# Tuning a minibinder against a Bacteroides ovatus transcriptional regulator

The target is a helix-turn-helix transcriptional regulator from Bacteroides ovatus: MVIDKIKEICEKRNLTITELGRRVGLKKSSIYSVINNGNPTVETLEKIAKALDVKVKDFFEEDKEVFTCPHCGQPICDKDFFRK

The starting design is a 94-residue minibinder: SKREIYREFRDIIGILMDDFARVLRRRDEREIRRFLEDIIDVFVEFAEDNGLDPAKYVRKLRDALTDILRSPGISPEAVRSALERVMAELIADA

In silico complex, binder last:
Amino acid sequence: MVIDKIKEICEKRNLTITELGRRVGLKKSSIYSVINNGNPTVETLEKIAKALDVKVKDFFEEDKEVFTCPHCGQPICDKDFFRK
Amino acid sequence: SKREIYREFRDIIGILMDDFARVLRRRDEREIRRFLEDIIDVFVEFAEDNGLDPAKYVRKLRDALTDILRSPGISPEAVRSALERVMAELIADA
């Protein structure tokens, strides 16, 4: 859940988990263990959010949904609808 | 237990190999070599975190990874197999 979102953000930014650990200040073994076990502390989540330049709440946001309007074929993006 | 240590290592290797596959797709040799060093660091740190002494096995792992890097088409499966083999030997020797 939260871990899946963290991995998704890293993937989109071309960051390895090892680089995330470096930015957070965790050993490489430790950051992989956090990802494997799925139970980050709040402190760890805050450090990860800072390292990724996002807010902790961003790990809980729903993914953007894109619809194609059946009448005009134009994408309907709901990102602006779900503003922070 | 030794069995639980090895199981956790295999789980971590799975995540590590997912990262490696993405690194390989970028086709940047410097980045690939840097990630192989990160792989060695994960091996060392994991062993030490579990009270094991990896010192005798670091050169063996490095040599295996260097051989894989020289092969045409770097194989994540070969890297995973090398990691599993060397960790199993370390645990058995402990």
């Amino acid at each position: 859940m939260v871990i899946d979102k963290i991995k998704e953000i890293c993937e989109k930014r071309n960051l390895t988990i090892t680089e995330l650990g470096r930015r957070v200040g965790l050993k490489k073994s430790s950051i992989y263990s956090v990802i494997n076990n799925g139970n980050p502390t709040v402190e760890t989540l805050e450090k990860i959010a800072k390292a990724l330049d996002v807010k902790v709440k961003d790990f809980f946001e729903e993914d953007k949904e894109v619809f194609t309007c059946p009448h005009c074929g134009q994408p309907i993006c709901d990102k602006d609808f779900f503003r922070k | 237990s030794k069995r639980e240590i090895y199981r956790e290592f295999r789980d971590i290797i799975g995540i590590l190999m997912d990262d490696f596959a993405r690194v390989l797709r970028r086709r940047d040799e410097r980045e690939i070599r840097r990630f192989l060093e990160d792989i060695i660091d994960v091996f060392v740190e994991f062993a030490e975190d579990n009270g094991l002494d990896p010192a005798k096995y670091v050169r063996k792992l490095r040599d295996a990874l260097t051989d894989i890097l020289r092969s045409p088409g770097i194989s994540p499966e070969a890297v995973r197999s090398a990691l599993e083999r060397v960790m199993a030997e370390l645990i058995a020797d402990a």

The site is mostly helical. The binder's first helix lies against target T16, I17, Y32, I35 and N36, while its second meets target T18, R22, K27, K28, S29 and Y32. All structures and binding effects here are computed, with no experimental measurements behind them.

Each round alters the baseline, meaning the best design so far.

## Round 1: I15L and V44A

Would this variant bind the target better or worse than the starting design?

Prediction: Better. Both substitutions carry forward.

On the binder's first helix, leucine keeps isoleucine's contacts with target Y32, I35 and N36 and also reaches K7 and I17. Its shape may suit this largely nonpolar patch better. Binder position 44, on the second helix, makes no lasting contact either way, but the two effects cannot be separated.

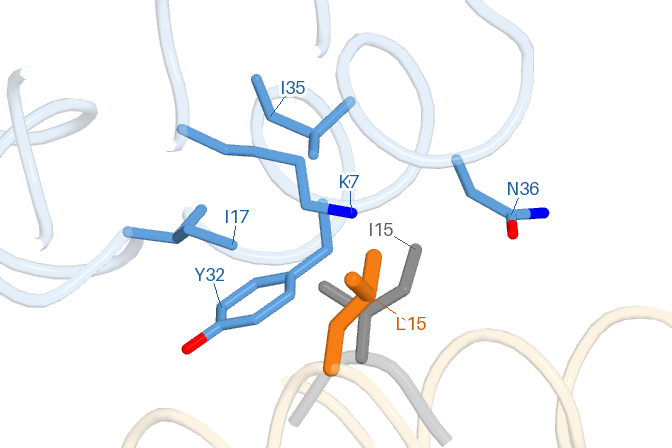
I15L beside target K7, I17, Y32, I35 and N36, with the old side chain gray, the new one orange and target residues blue. In every panel, a dashed line is a polar contact in that particular model; the discussion ignores those that don't recur across predictions.

## Round 2: R22M

What is the expected affinity change for R22M?

Prediction: An increase. R22M joins the baseline.

This first-helix arginine rests against target E11, whereas methionine settles onto the target loop of N14, L15 and T16. A flexible, uncharged chain plausibly fits that surface better. Binder D38 also regains a salt bridge to target R22 lost in round 1.

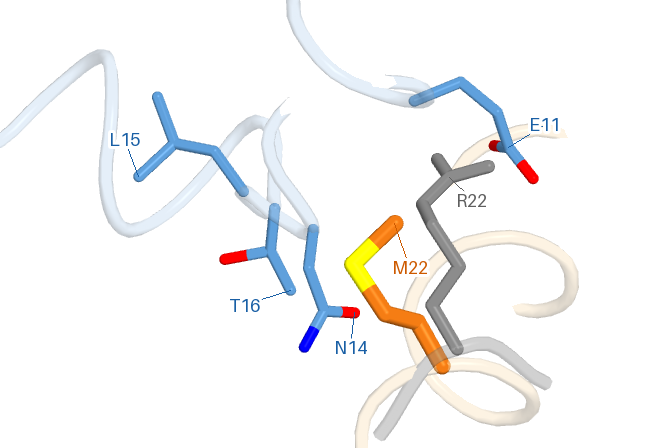
R22M with target E11, N14, L15 and T16.

## Round 3: F35S

Does F35S gain or lose affinity compared with the baseline?

Prediction: Neither; affinity is conserved, and the baseline stands.

The second-helix phenylalanine only grazes target T18 and Y32, and serine makes no persistent contact. The ring apparently contributes little.

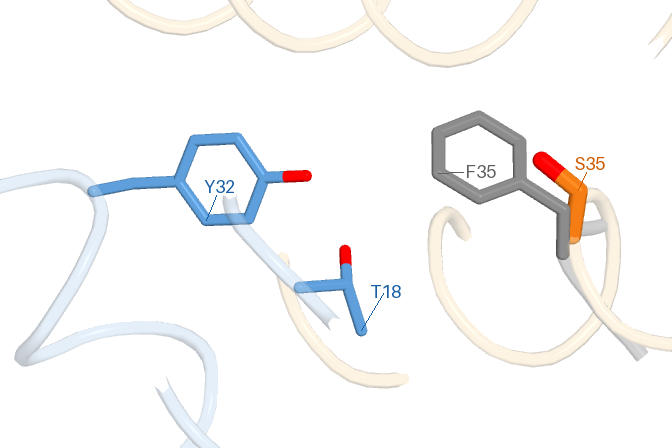
F35S near target T18 and Y32.

## Round 4: F35A

Would F35A bind better or worse than the baseline?

Prediction: Neither; about the same. F35 stays.

Alanine also gives up the faint contact with target T18 and Y32. With both polar and nonpolar small residues tolerated, bulk seems unnecessary here.

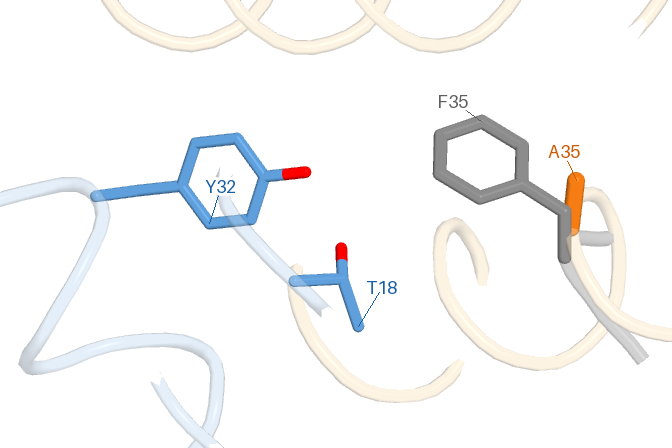
F35A near target T18 and Y32.

## Round 5: M22Y and D38Y

What affinity change is expected from M22Y with D38Y?

Prediction: A large decrease. Neither is kept.

Binder Y22 touches target T16 but loses methionine's contacts with target N14 and L15. On the second helix, Y38 adds packing against target Y32 but forfeits aspartate's salt bridges to target R22 and K28. Poorer loop packing, lost charge pairing or both could be responsible.

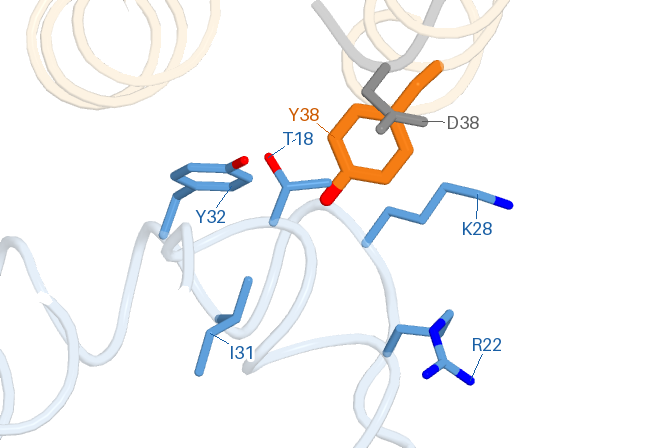
D38Y among target T18, R22, K28 and Y32.

## Round 6: E45Y

Does E45Y gain or lose affinity for the target?

Prediction: It loses a great deal, so E45 remains.

This second-helix glutamate lies against target K27 and hydrogen-bonds to the backbone of K28 and S29 and to the S29 side chain. Tyrosine merely leans on S29, and binder D49 loses its salt bridge to target K27. The ring probably cannot place its oxygen where glutamate does.

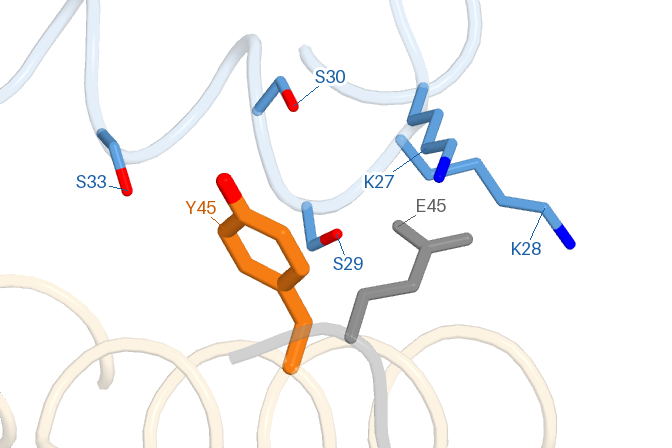
E45Y with target K27, K28 and S29.

## Round 7: D11G

Would D11G bind better or worse than the baseline?

Prediction: Better. D11G is carried forward.

Both residues only brush target N36 from the first helix, but binder E8 gains a backbone hydrogen bond to N36. Glycine usually destabilizes helices; here, removing the side chain may allow a closer approach.

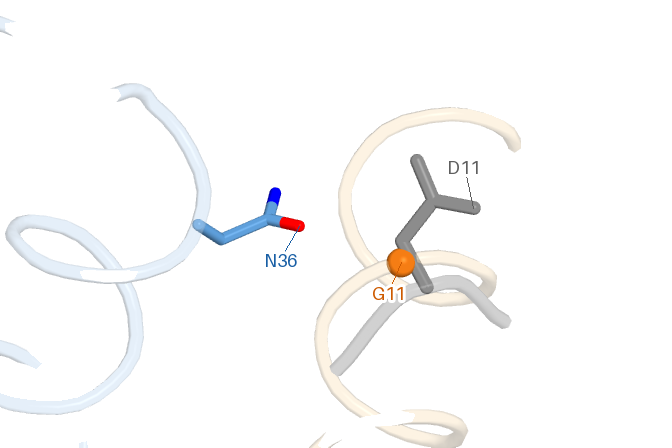
D11G beside target N36.

## Round 8: L15E and E45R

What is the expected affinity change for L15E with E45R?

Prediction: A steep decrease. The baseline is unchanged.

Binder E15 forms a salt bridge with target K7 but loses leucine's contacts with I17 and N36. Binder R45 touches target S29 without any of glutamate's hydrogen bonds. The new charge pair seems insufficient to offset the combined losses.

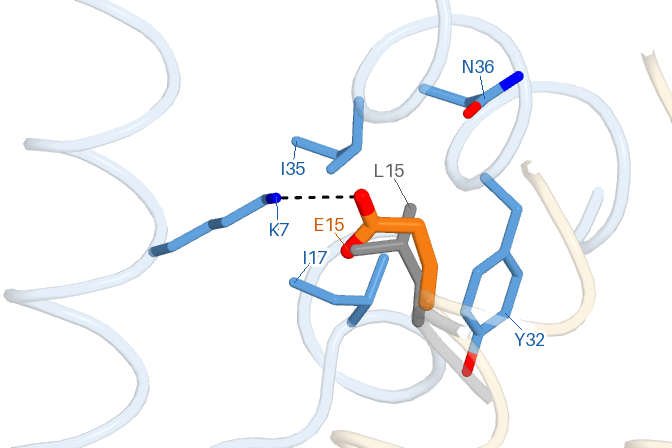
L15E among target K7, I17, Y32, I35 and N36.

## Round 9: D19P

Does D19P gain or lose affinity relative to the baseline?

Prediction: It loses affinity heavily and is dropped.

From the first helix, aspartate nestles against target T16 and I17 and hydrogen-bonds to the I17 backbone and to Y32. Proline holds none of these contacts. Lacking a backbone NH, it may also distort the helix.

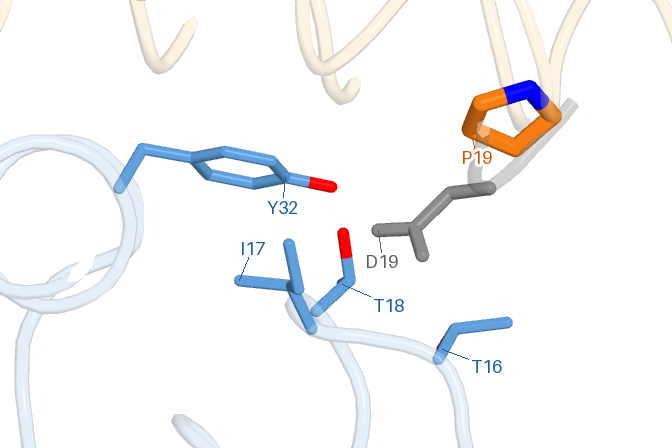
D19P with target T16, I17, T18 and Y32.

## Round 10: D38K and E45R

Would D38K with E45R bind better or worse?

Prediction: Far worse than the baseline, which stays.

Binder K38 still touches target T18 but loses the salt bridge to K28, as does binder D41. Binder R45 keeps a hydrogen bond to the target K28 backbone but none to S29. Positive charges probably sit poorly beside target K27 and K28, though neither substitution is tested alone.

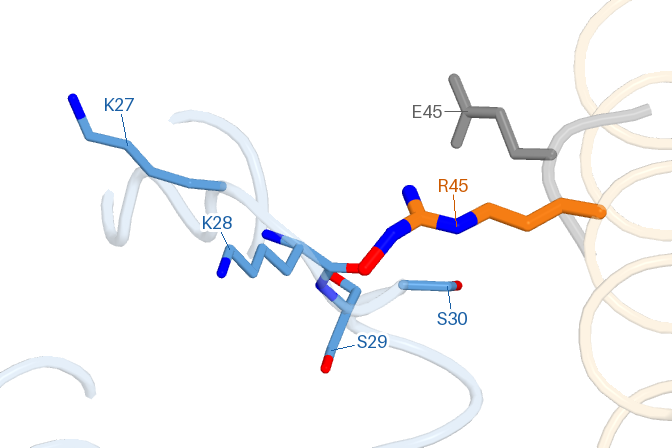
E45R beside target K27, K28, S29 and S30.

## Round 11: G11D and L15S

What affinity change is expected from G11D with L15S?

Prediction: A large decrease. Both are discarded.

Binder S15 touches target Y32 and hydrogen-bonds to N36, but lacks leucine's reach to I17 and I35. G11D reverses round 7, and the backbone hydrogen bond between binder E8 and target N36 disappears. Both changes likely contribute.

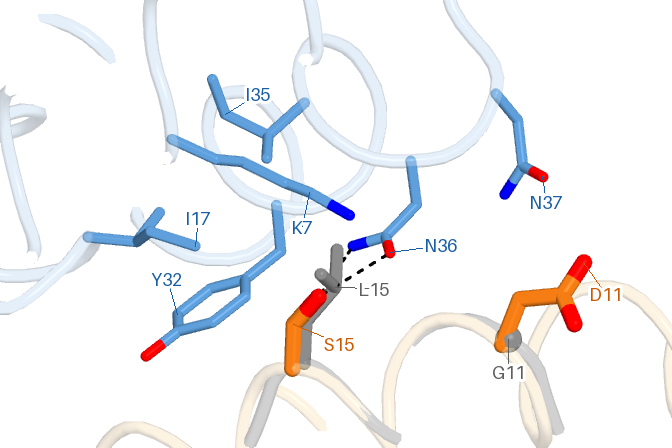
L15S and G11D with target I17, Y32, I35 and N36.

## Round 12: E45Q

Does E45Q gain or lose affinity?

Prediction: Neither; affinity holds about level. The baseline keeps E45.

Glutamine preserves the contact with target K27 and the hydrogen bonds to the K28 and S29 backbone, losing only the bond to the S29 side chain. Alongside round 6, this suggests that accepting backbone hydrogen bonds matters more here than negative charge.

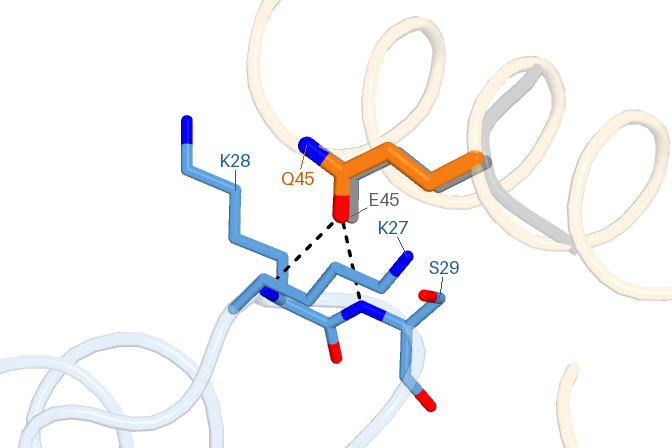
E45Q with target K27, K28 and S29.

## Round 13: E8R and L15A

Would E8R with L15A bind better or worse than the baseline?

Prediction: Much worse. Neither carries forward.

On the first helix, E8 hydrogen-bonds to target S33 and N37, which arginine only skims. Binder A15 retains target Y32 but gives up I17, I35 and N36. Either the lost polar bonds or the reduced packing could explain the drop.

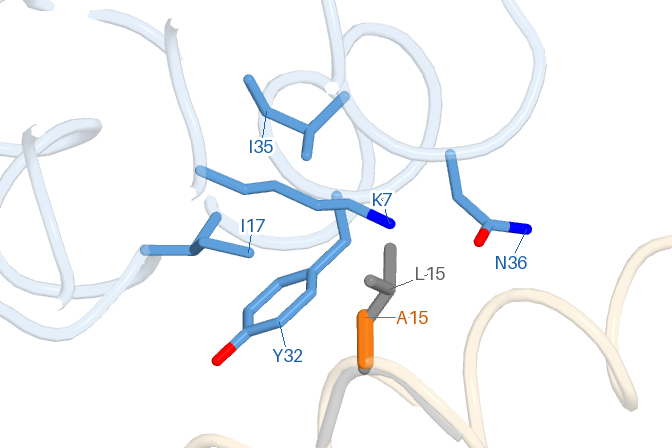
L15A among target I17, Y32, I35 and N36.

## Round 14: F46L

What is the expected affinity change for F46L?

Prediction: None to speak of. F46 stays.

Either side chain makes only glancing contact with target S29 and S33 from the second helix. Binder E8 loses hydrogen bonds to target N36 and N37 at no evident cost, a caution against explaining any outcome, including round 7, by a single bond.

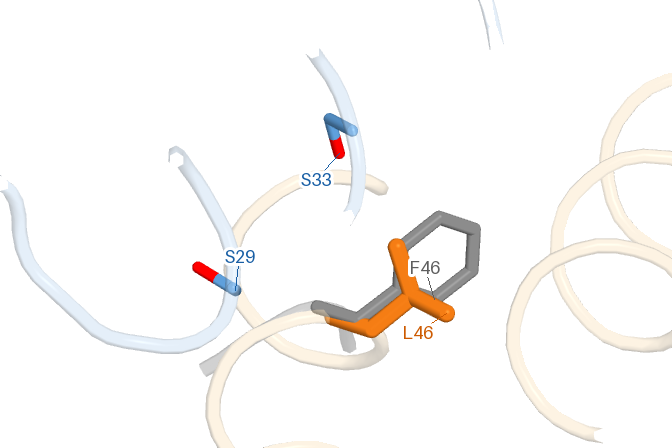
F46L near target S29 and S33.

## Round 15: R26K and V42F

Does R26K with V42F gain or lose affinity?

Prediction: It loses affinity, and the baseline holds.

On the first helix, K26 keeps arginine's hydrogen bond to the target N14 backbone but not its salt bridge to E19. On the second, F42 adds target S29 to valine's contacts with K28 and Y32, while binder E45 loses its bond to the S29 side chain. Lysine's shorter reach or crowding by the ring may be responsible.

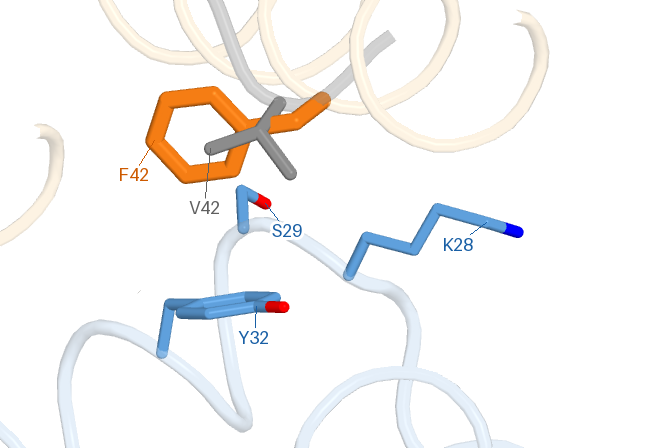
V42F against target K28, S29 and Y32.

## Round 16: D19P and D41E

Would D19P with D41E bind better or worse?

Prediction: Far worse than the baseline. The pair is set aside.

In the baseline, binder D19 bonds to target I17 and Y32, and second-helix D41 pairs with target K28. The variant cannot be placed reliably on the target, so its contacts are unknown. D19P alone is very damaging in round 9, leaving the effect of D41E unresolved.

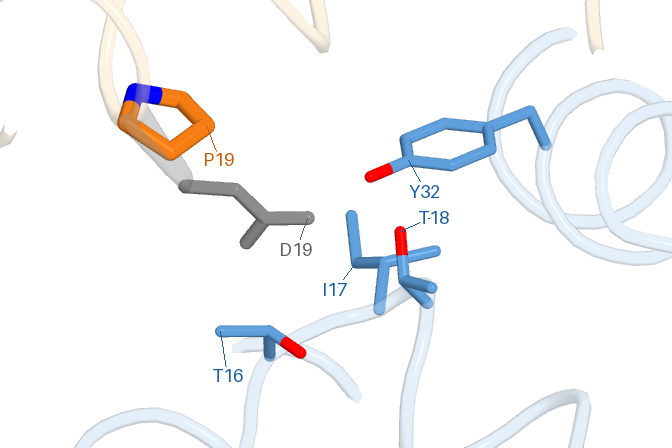
D19P with target T16, I17, T18 and Y32.

## Round 17: D19F

What affinity change is expected from D19F?

Prediction: A large decrease. D19 remains.

Phenylalanine spreads across target K7, C10, E11, T16 and I17, but cannot make aspartate's hydrogen bonds to the I17 backbone and Y32. Proline loses these too, suggesting that broader packing cannot replace this polar anchor.

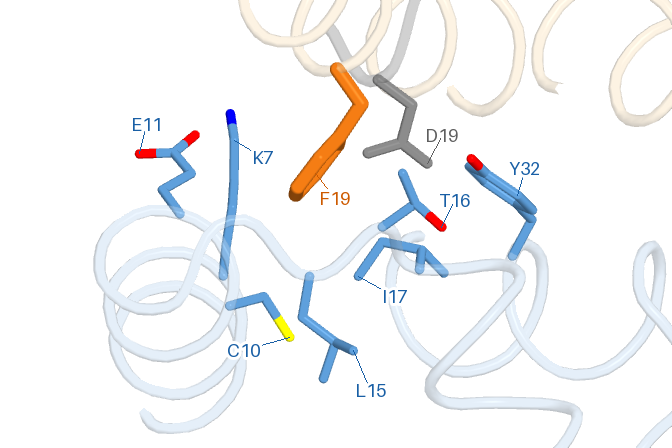
D19F among target K7, C10, E11, T16, I17 and Y32.

## Round 18: E77A

Does E77A gain or lose affinity compared with the baseline?

Prediction: Neither; affinity is essentially conserved. E77 stays.

This position lies on the binder's fourth helix, where neither residue engages the target, which probably explains the indifference.

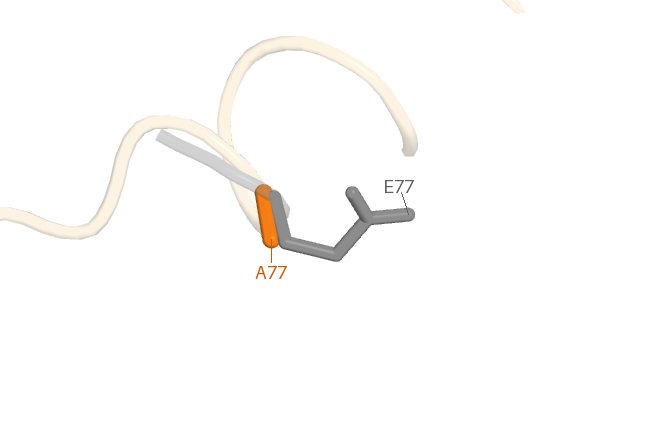
E77A, with no target residue close enough to draw.

## The resulting design

The best design overall comes from round 7 and carries D11G, I15L, R22M and V44A: SKREIYREFRGIIGLLMDDFAMVLRRRDEREIRRFLEDIIDVFAEFAEDNGLDPAKYVRKLRDALTDILRSPGISPEAVRSALERVMAELIADA

It is predicted to bind far better than the starting design, and its interface is modelled with confidence.

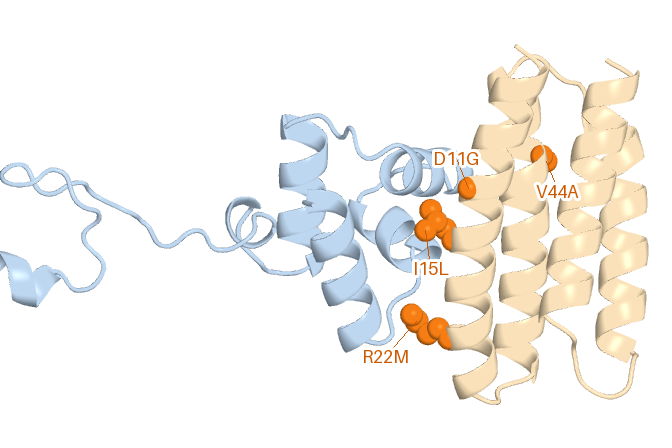
The final complex, with the target pale blue, the binder pale orange and side chains that differ from the start as orange spheres.

## What this target wants from a binder

On the binder's first helix, the predictions favor aspartate at 19, hydrogen-bonded to target Y32 and the I17 backbone, flanked by nonpolar side chains. Leucine at 15 covers target I17, Y32 and I35, although it is never changed alone, and methionine at 22 fits the target loop from N14 to T16. Glycine is preferred over aspartate at 11.

On the second helix, they favor a hydrogen-bond acceptor at 45, glutamate or glutamine, facing the backbone of target K28 and S29. Binder D38, D41 and D49 complement target K27 and K28, though their individual contributions are not isolated. Binder positions 35, 46 and 77 tolerate the substitutions tried.

The predictions argue against proline or phenylalanine at 19 and tyrosine at 45. Paired substitutions also suggest avoiding small or charged residues at 15 and positive charges at 38 and 45. In these models, extra aromatic contact does not repay the loss of well-placed hydrogen bonds or salt bridges.